# A nanobody against a LOB domain-containing protein

The surface that this nanobody covers on its target, a LOB domain-containing protein from fabids, is mostly helical. Aliphatic and aromatic side chains lie among polar ones, with acidic and basic groups close together at one end. All structures and outcomes here are computed, and real binding may differ.

Target: MSSGRCAACKYLRRKCPSDCIFSPYFPSNNPQRFAYVHKIYGANNVGKILKQVPVYLRTEAANSMHFEAQCRMEDKIVIS

Starting nanobody: QVQLQESGGGLVQAGGSLRLSCTASGRTDSIYAMGWFRQAPGKEREFVATVLFIIDRTDYADSVKGRFTISRDNAKNTVYLQMNSLKPEDTAVYYCAAGAIIVRRPSGGIAYWGQGTQVTVSS

Backbone model:
């Protein structure tokens, strides 16, 4: 079954190109992952980071950015 | 494999300054961020500062913001932590960290650690 835009392109309200740098790392079934990462880093910076690291590091980089963003958001909520 | 070597720790009076250095050697082509954490006796290791190379982004823990500055020398694979207005609460072992991305939590996303350098701030 073909899917629509990845989570990043859905969030950014743009077409998802065939060579989208976000698509392998921000699947449409997890929109919160990109929302967190966007809030902390911004889409431009996320794209720049992914493009400049070698392909074999990109999954780790995306996961690390998501983990950092998630921790920062959850720390704000939990701290009371 | 990457090796991190810290230097610059020592004893200093409250209000004083120290500059820490950390040099990365070995297979540094996988290093895109470096940073500093610290651990005081009886406490968990905590984030201090980081620099993300690709976007030149620096981030600091709230407790050190305005007093500490992280900087990088690309030519030497070295980061520095300039620590001003030191307080007894800053006493800790300071650890250099490196990886593709440095996250604020010590358990996530950090590939390499240094052995640490002791900073002691006397009142």
């Amino acid at each position: 079954m073909s899917s629509g835009r990845c989570a990043a392109c859905k969030y950014l309200r743009r077409k998802c190109p065939s060579d989208c740098i976000f698509s392998p790392y921000f699947p449409s079934n997890n929109p919160q992952r990109f929302a967190y990462v966007h809030k902390i880093y911004g889409a431009n910076n996320v794209g720049k980071i992914l493009k400049q690291v070698p392909v074999y590091l990109r999954t780790e980089a995306a996961n690390s950015m998501h983990f950092e963003a998630q921790c920062r958001m959850e720390d704000k909520i939990v701290i009371s | 494999q990457v090796q991190l070597q810290e230097s610059g720790g020592g004893l200093v009076q409250a209000g004083g300054s120290l500059r820490l250095s950390c040099t990365a050697s070995g297979r540094t082509d996988s290093i895109y961020a470096m940073g500093w954490f610290r651990q005081a006796p009886g406490k968990e290791r905590e984030f201090v500062a980081t620099v993300l190379f690709i976007i030149d982004r620096t981030d600091y823990a709230d407790s050190v913001k305005g007093r500490f500055t992280i900087s990088r020398d690309n030519a030497k694979n070295t980061v520095y932590l300039q620590m001003n207005s030191l307080k007894p609460e800053d006493t800790a072992v300071y650890y250099c960290a490196a990886g593709a991305i440095i996250v604020r939590r010590p358990s996530g996303g950090i590939a390499y650690w240094g052995q640490g350098t002791q900073v002691t701030v006397s009142s």

Numbering runs sequentially along each chain, without an antibody scheme. Substitutions are always in the binder. Each variant is made from, and compared with, the template: the leading design at that point.

## I101L

I101L lowers predicted affinity. In CDR3, I101 rests against target A61, S64 and M65; with leucine, the complex cannot be modelled reliably. Both side chains are equally large and nonpolar, so shape probably matters here.

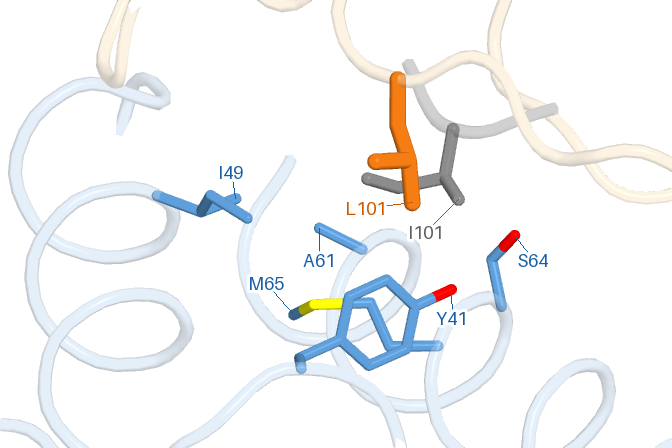
I101L beside target A61, S64 and M65, with the old side chain gray, the new one orange and target residues blue. Throughout, dashed lines are the polar contacts of just the one model drawn; the text counts only contacts that most of the models share.

## L52R and R104H

Together, L52R and R104H are expected to hurt badly. L52 in CDR2 touches target I49, while R104 in CDR3 forms a salt bridge with target E68. The variant, whose placement is uncertain, puts charge at a hydrophobic contact and shortens the bridging side chain. Either could be responsible.

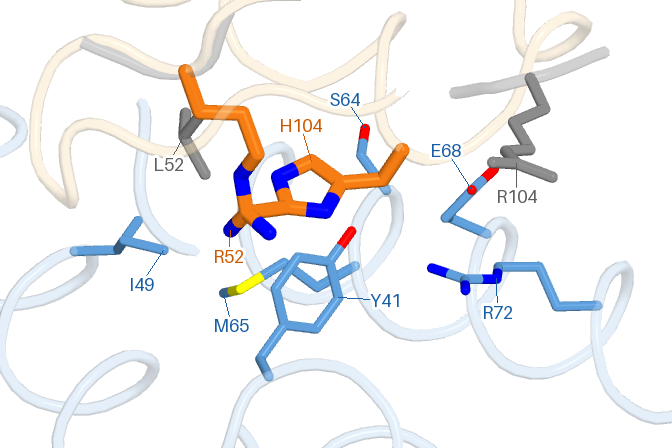
L52R and R104H, laid onto the template's pose, with target I49, E68 and R72.

## I54D, I101Q and V103Y

Combining I54D, I101Q and V103Y gives a much poorer predicted binder, with no dependable binding geometry. I54 normally meets target K48, I49 and Q52, and V103 meets target S64, F67 and E68. Making both isoleucines polar may sacrifice hydrophobic contact, and tyrosine may crowd valine's site.

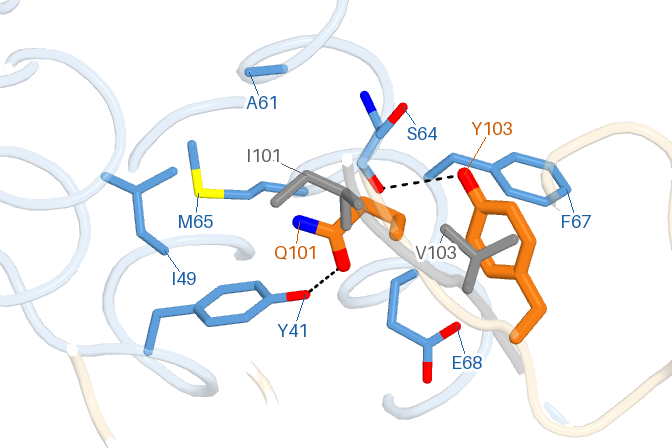
I101Q and V103Y with target A61, S64, M65, F67 and E68.

## Y32F, I54L and R57K

The set Y32F, I54L and R57K is computed to be unfavorable. Y32 in CDR1 lies against target V53, P54 and L57, and R57 in CDR2 hydrogen-bonds to the backbone of target I40. Although each change is conservative, the pose becomes uncertain, and no single cause can be identified.

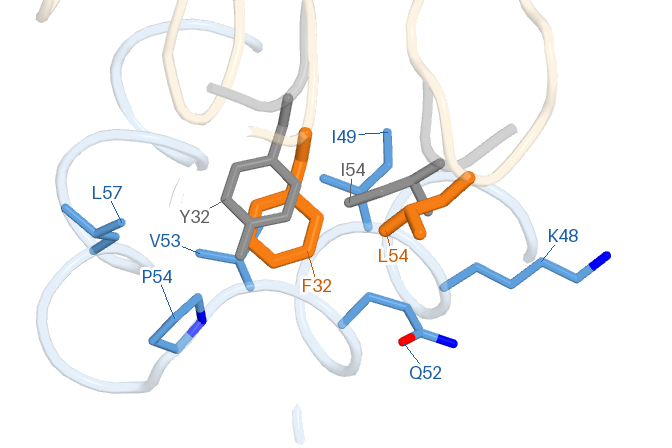
I54L and Y32F with target K48, I49, V53, P54 and L57.

## Y32F, I55R and V103I

Y32F with I55R and V103I is predicted to destabilize the complex greatly. No trustworthy pose emerges. I55 ordinarily touches target N45 and I49, where arginine would bring a charge near target K48. That is a plausible cost, but the accompanying changes may contribute.

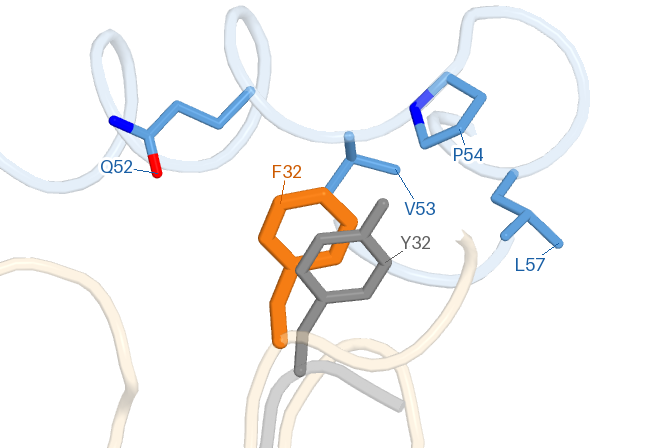
Y32F with target V53, P54 and L57.

## Y32S

Predicted affinity is lower with Y32S, and the binding mode is unresolved. Serine keeps a hydroxyl but is probably too small to replace the ring that covers target V53, P54 and L57.

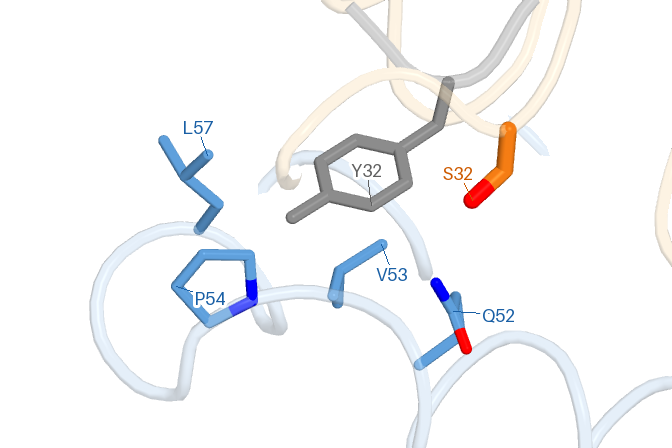
Y32S beside target V53, P54 and L57.

## Y32H

Y32H is expected to hurt, again leaving the pose in doubt. Histidine supplies a ring, but a smaller, more polar one. Together with the serine result, this suggests that the target's nonpolar patch prefers a broad hydrophobic face.

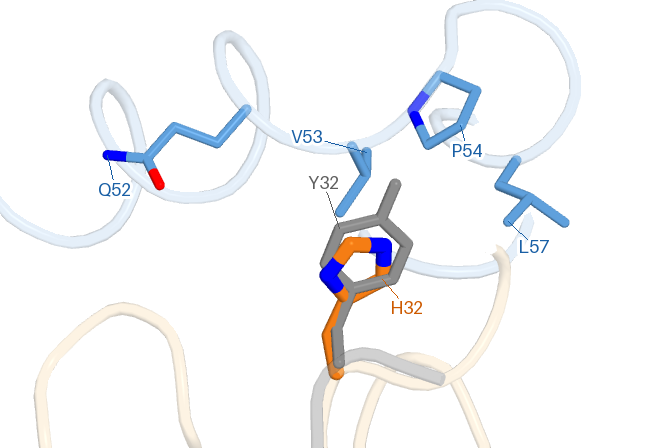
Y32H near target V53, P54 and L57.

## G108N

G108N raises predicted affinity and enters the template. G108 in CDR3 only grazes target F67, and asparagine makes no persistent contact. The gains appear in CDR2: R57 settles against target Y41, and D59 forms a salt bridge with target R72. Replacing a flexible glycine may steady CDR3 and reseat the binder, though the local contacts do not explain the result.

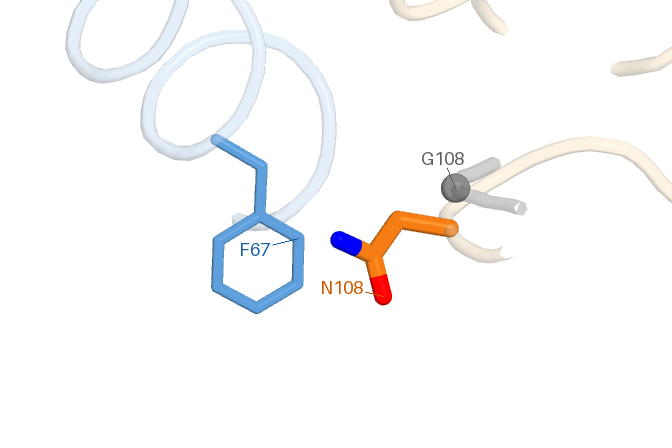
G108N with target F67.

## S30F and G109H

S30F with G109H leaves predicted affinity essentially unchanged, so the template stays. F30 only brushes target Y56 and L57, little more than serine does. H109 goes beyond glycine's faint touch on target S64, hydrogen-bonding to it and meeting N63 and F67. Binder R57, however, loses target Y41, which may offset the gain.

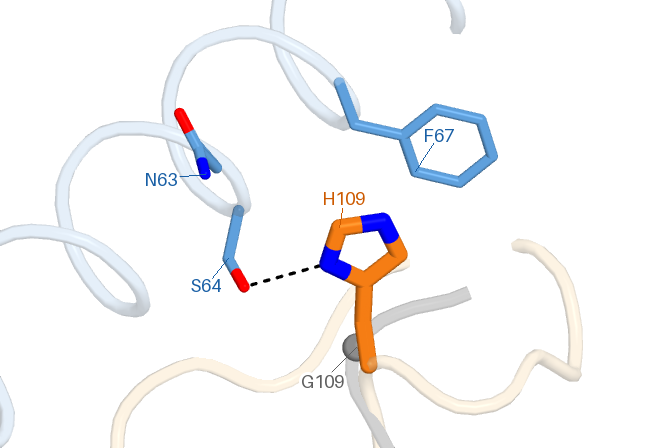
G109H with target N63, S64 and F67.

## I101G, V103T and R104Y

The variant with I101G, V103T and R104Y is a poorer predicted binder, and its pose shifts. G101 gives up target A61 and M65, while T103 retains only F67. Y104 lies along target E68, C71 and R72 and hydrogen-bonds to R72, but the E68 salt bridge disappears. Binder I102 gains a backbone hydrogen bond to target S64, and L52 leaves target I49. The new bonds apparently cannot repay these losses.

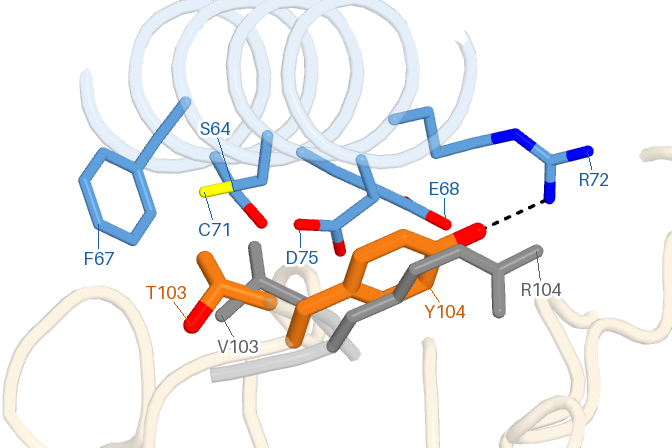
R104Y and V103T with target F67, E68, C71 and R72.

## I54L and R104L

Predicted affinity falls steeply with I54L and R104L, and no reliable pose remains. One reshapes the contact with target K48, I49 and Q52; the other puts a hydrocarbon beside charged target E68 and R72. Their costs cannot be separated.

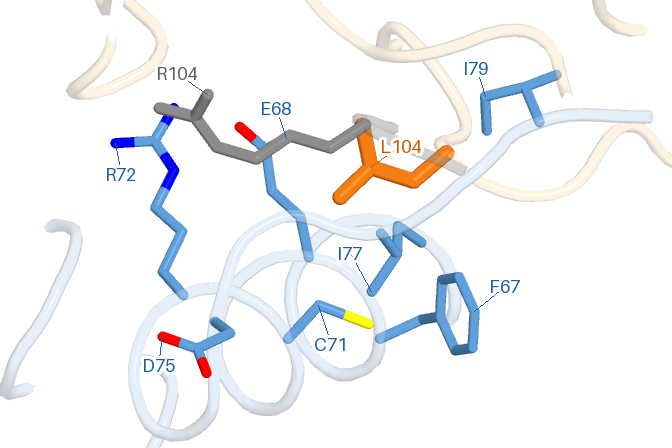
R104L with target E68, C71 and R72.

## R57N

R57N is computed to be unfavorable. Arginine reaches the backbone of target I40 and leans on Y41, whereas asparagine holds no lasting contact. Binder L52 also loses target I49. Arginine's reach seems worth any repulsion from nearby target R72.

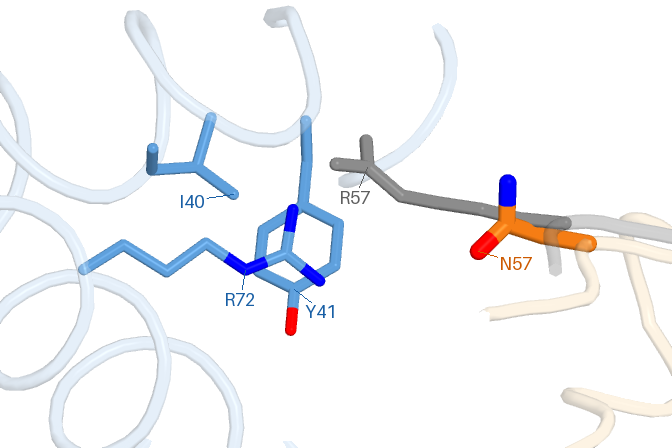
R57N with target I40, Y41 and R72.

## I54D, I101L and N108R

I54D, I101L and N108R together are expected to hurt severely, leaving the binder's placement uncertain. I101L is already unfavorable alone in the starting design. Charge beside target I49 and removal of the helpful N108 may add to the cost.

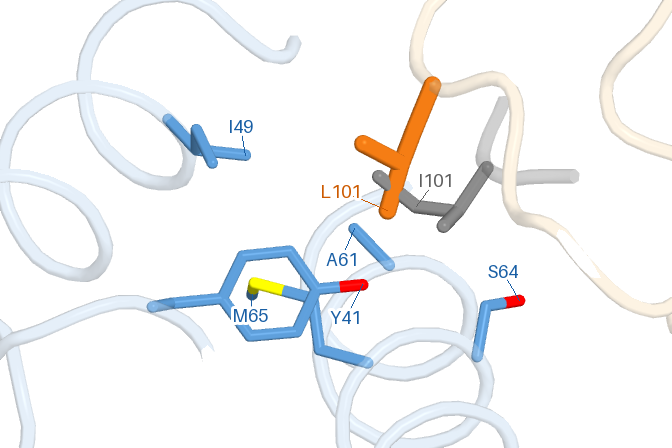
I101L with target A61, S64 and M65.

## Y32F and R104E

Y32F paired with R104E is predicted to stabilize the complex, and both join the template. F32 keeps target V53 and P54 but releases L57. E104 retains the backbone hydrogen bond to target E68, despite their shared negative charge, and binder R105 takes over the salt bridge and adds a backbone bond. Binder I110 gains target E60, while L52 loses target I49, and I101 and V103 lose target S64.

Removing a positive charge near target R72 may help, although neither substitution is tested alone.

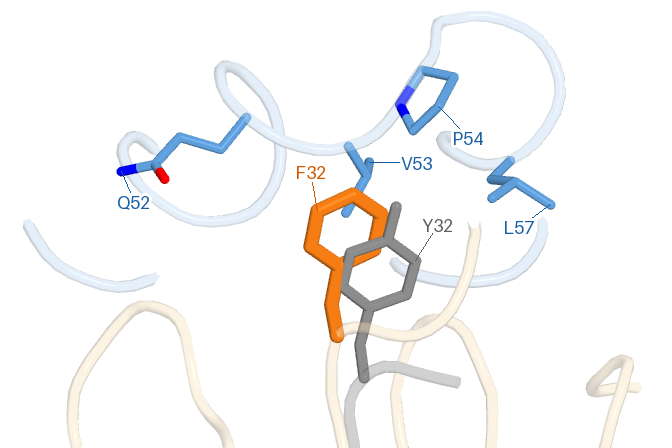
Y32F beside target V53, P54 and L57.

## I55F

I55F alone makes a far poorer predicted binder. Isoleucine fits against target N45, K48 and I49; with phenylalanine, no convincing pose is found. The rigid ring is probably too bulky for this site.

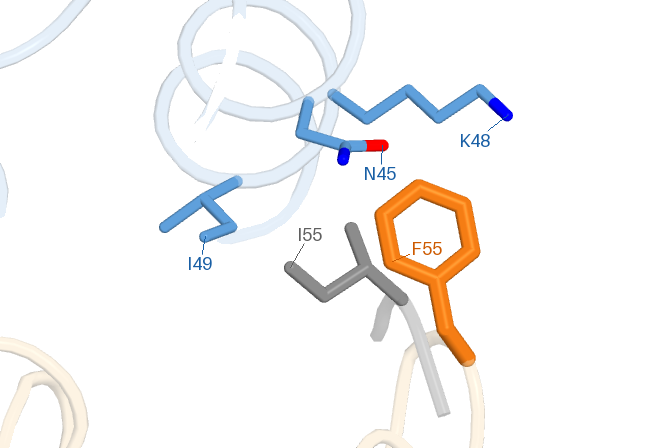
I55F, laid onto the template's pose, with target N45, K48 and I49.

## I55G, R57K and D59N

The combination of I55G, R57K and D59N is computed to be highly unfavorable, with no dependable pose. It removes the side chain facing target I49, alters the group bonded to target I40 and neutralizes the partner of target R72. Several CDR2 supports probably weaken at once.

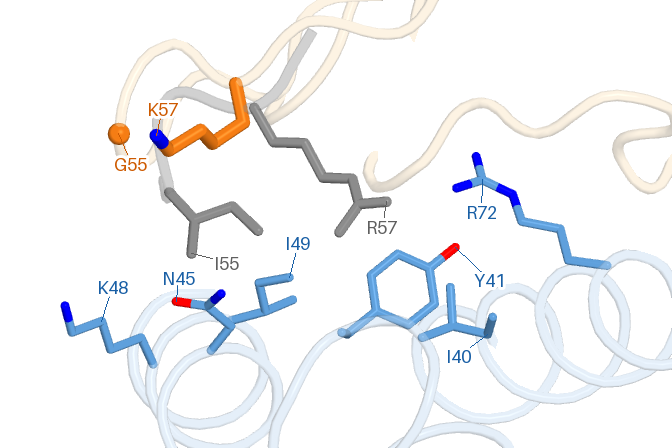
R57K and I55G, laid onto the template's pose, with target I40, Y41, N45 and I49.

## D59P and G109S

With D59P and G109S, predicted affinity is much lower. Proline trades the salt bridge to target R72 for a glancing contact and may distort the backbone. S109 hydrogen-bonds to target E60, which glycine only grazes. Binder I55, R57 and R105 lose, respectively, target K48, Y41 and the E68 salt bridge, suggesting widespread disruption.

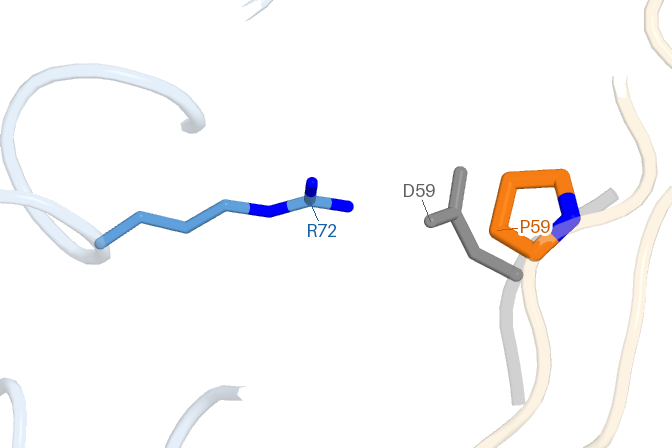
D59P with target R72.

## S30N, I101M and G109R

S30N, I101M and G109R together raise predicted affinity, and all are kept. N30 turns a faint contact with target Y56 into a hydrogen bond. M101 keeps target A61 and M65 and adds I49 and S64; its flexible, unbranched chain may fit where leucine's does not. R109 has no stable partner, and binder N108 replaces I110 against target E60. The credit cannot be assigned to one substitution.

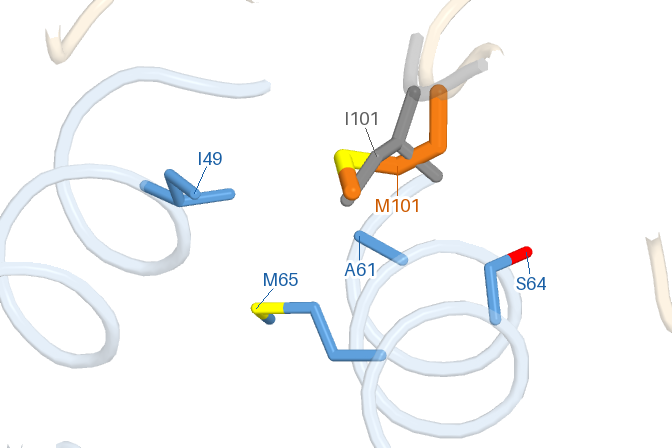
I101M with target I49, A61, S64 and M65.

## What the predictions favor

The best design carries S30N, Y32F, I101M, R104E, G108N and G109R. Its interface is confidently modelled, and its predicted affinity is far above that of the starting nanobody.

Final nanobody: QVQLQESGGGLVQAGGSLRLSCTASGRTDNIFAMGWFRQAPGKEREFVATVLFIIDRTDYADSVKGRFTISRDNAKNTVYLQMNSLKPEDTAVYYCAAGAMIVERPSNRIAYWGQGTQVTVSS

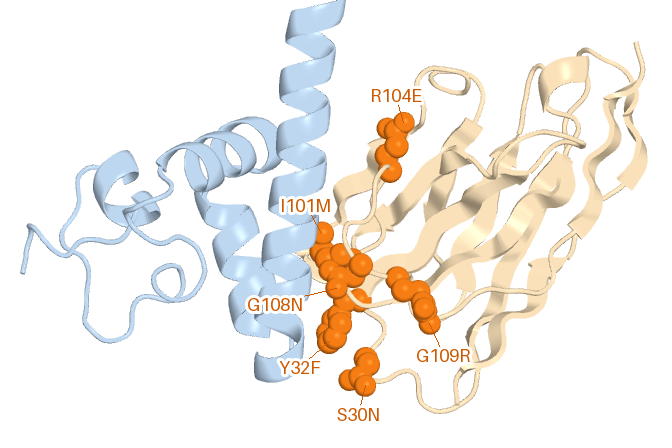
The final complex, with the target pale blue, the binder pale orange and the changed side chains as orange spheres.

The predictions favor fitted hydrophobic side chains: phenylalanine or tyrosine at binder position 32 over target V53 and P54, isoleucines at 54 and 55 around target I49, and methionine or isoleucine at 101 against target A61 and M65.

Polar contacts complete the modelled interface. Binder R57 reaches target I40 and Y41, D59 pairs with target R72, and R105 bridges target E68 and D75. Glutamate is accommodated at 104, whose backbone bonds to target E68. Asparagine at 30 offers a hydrogen bond to target Y56, and at 108 it is preferred to glycine.

The clearest changes to avoid are serine or histidine at 32, phenylalanine at 55, asparagine at 57 and leucine at 101. Charge at 52, 54 or 55 and loss of D59 also look unfavorable, though that evidence comes only from combined substitutions.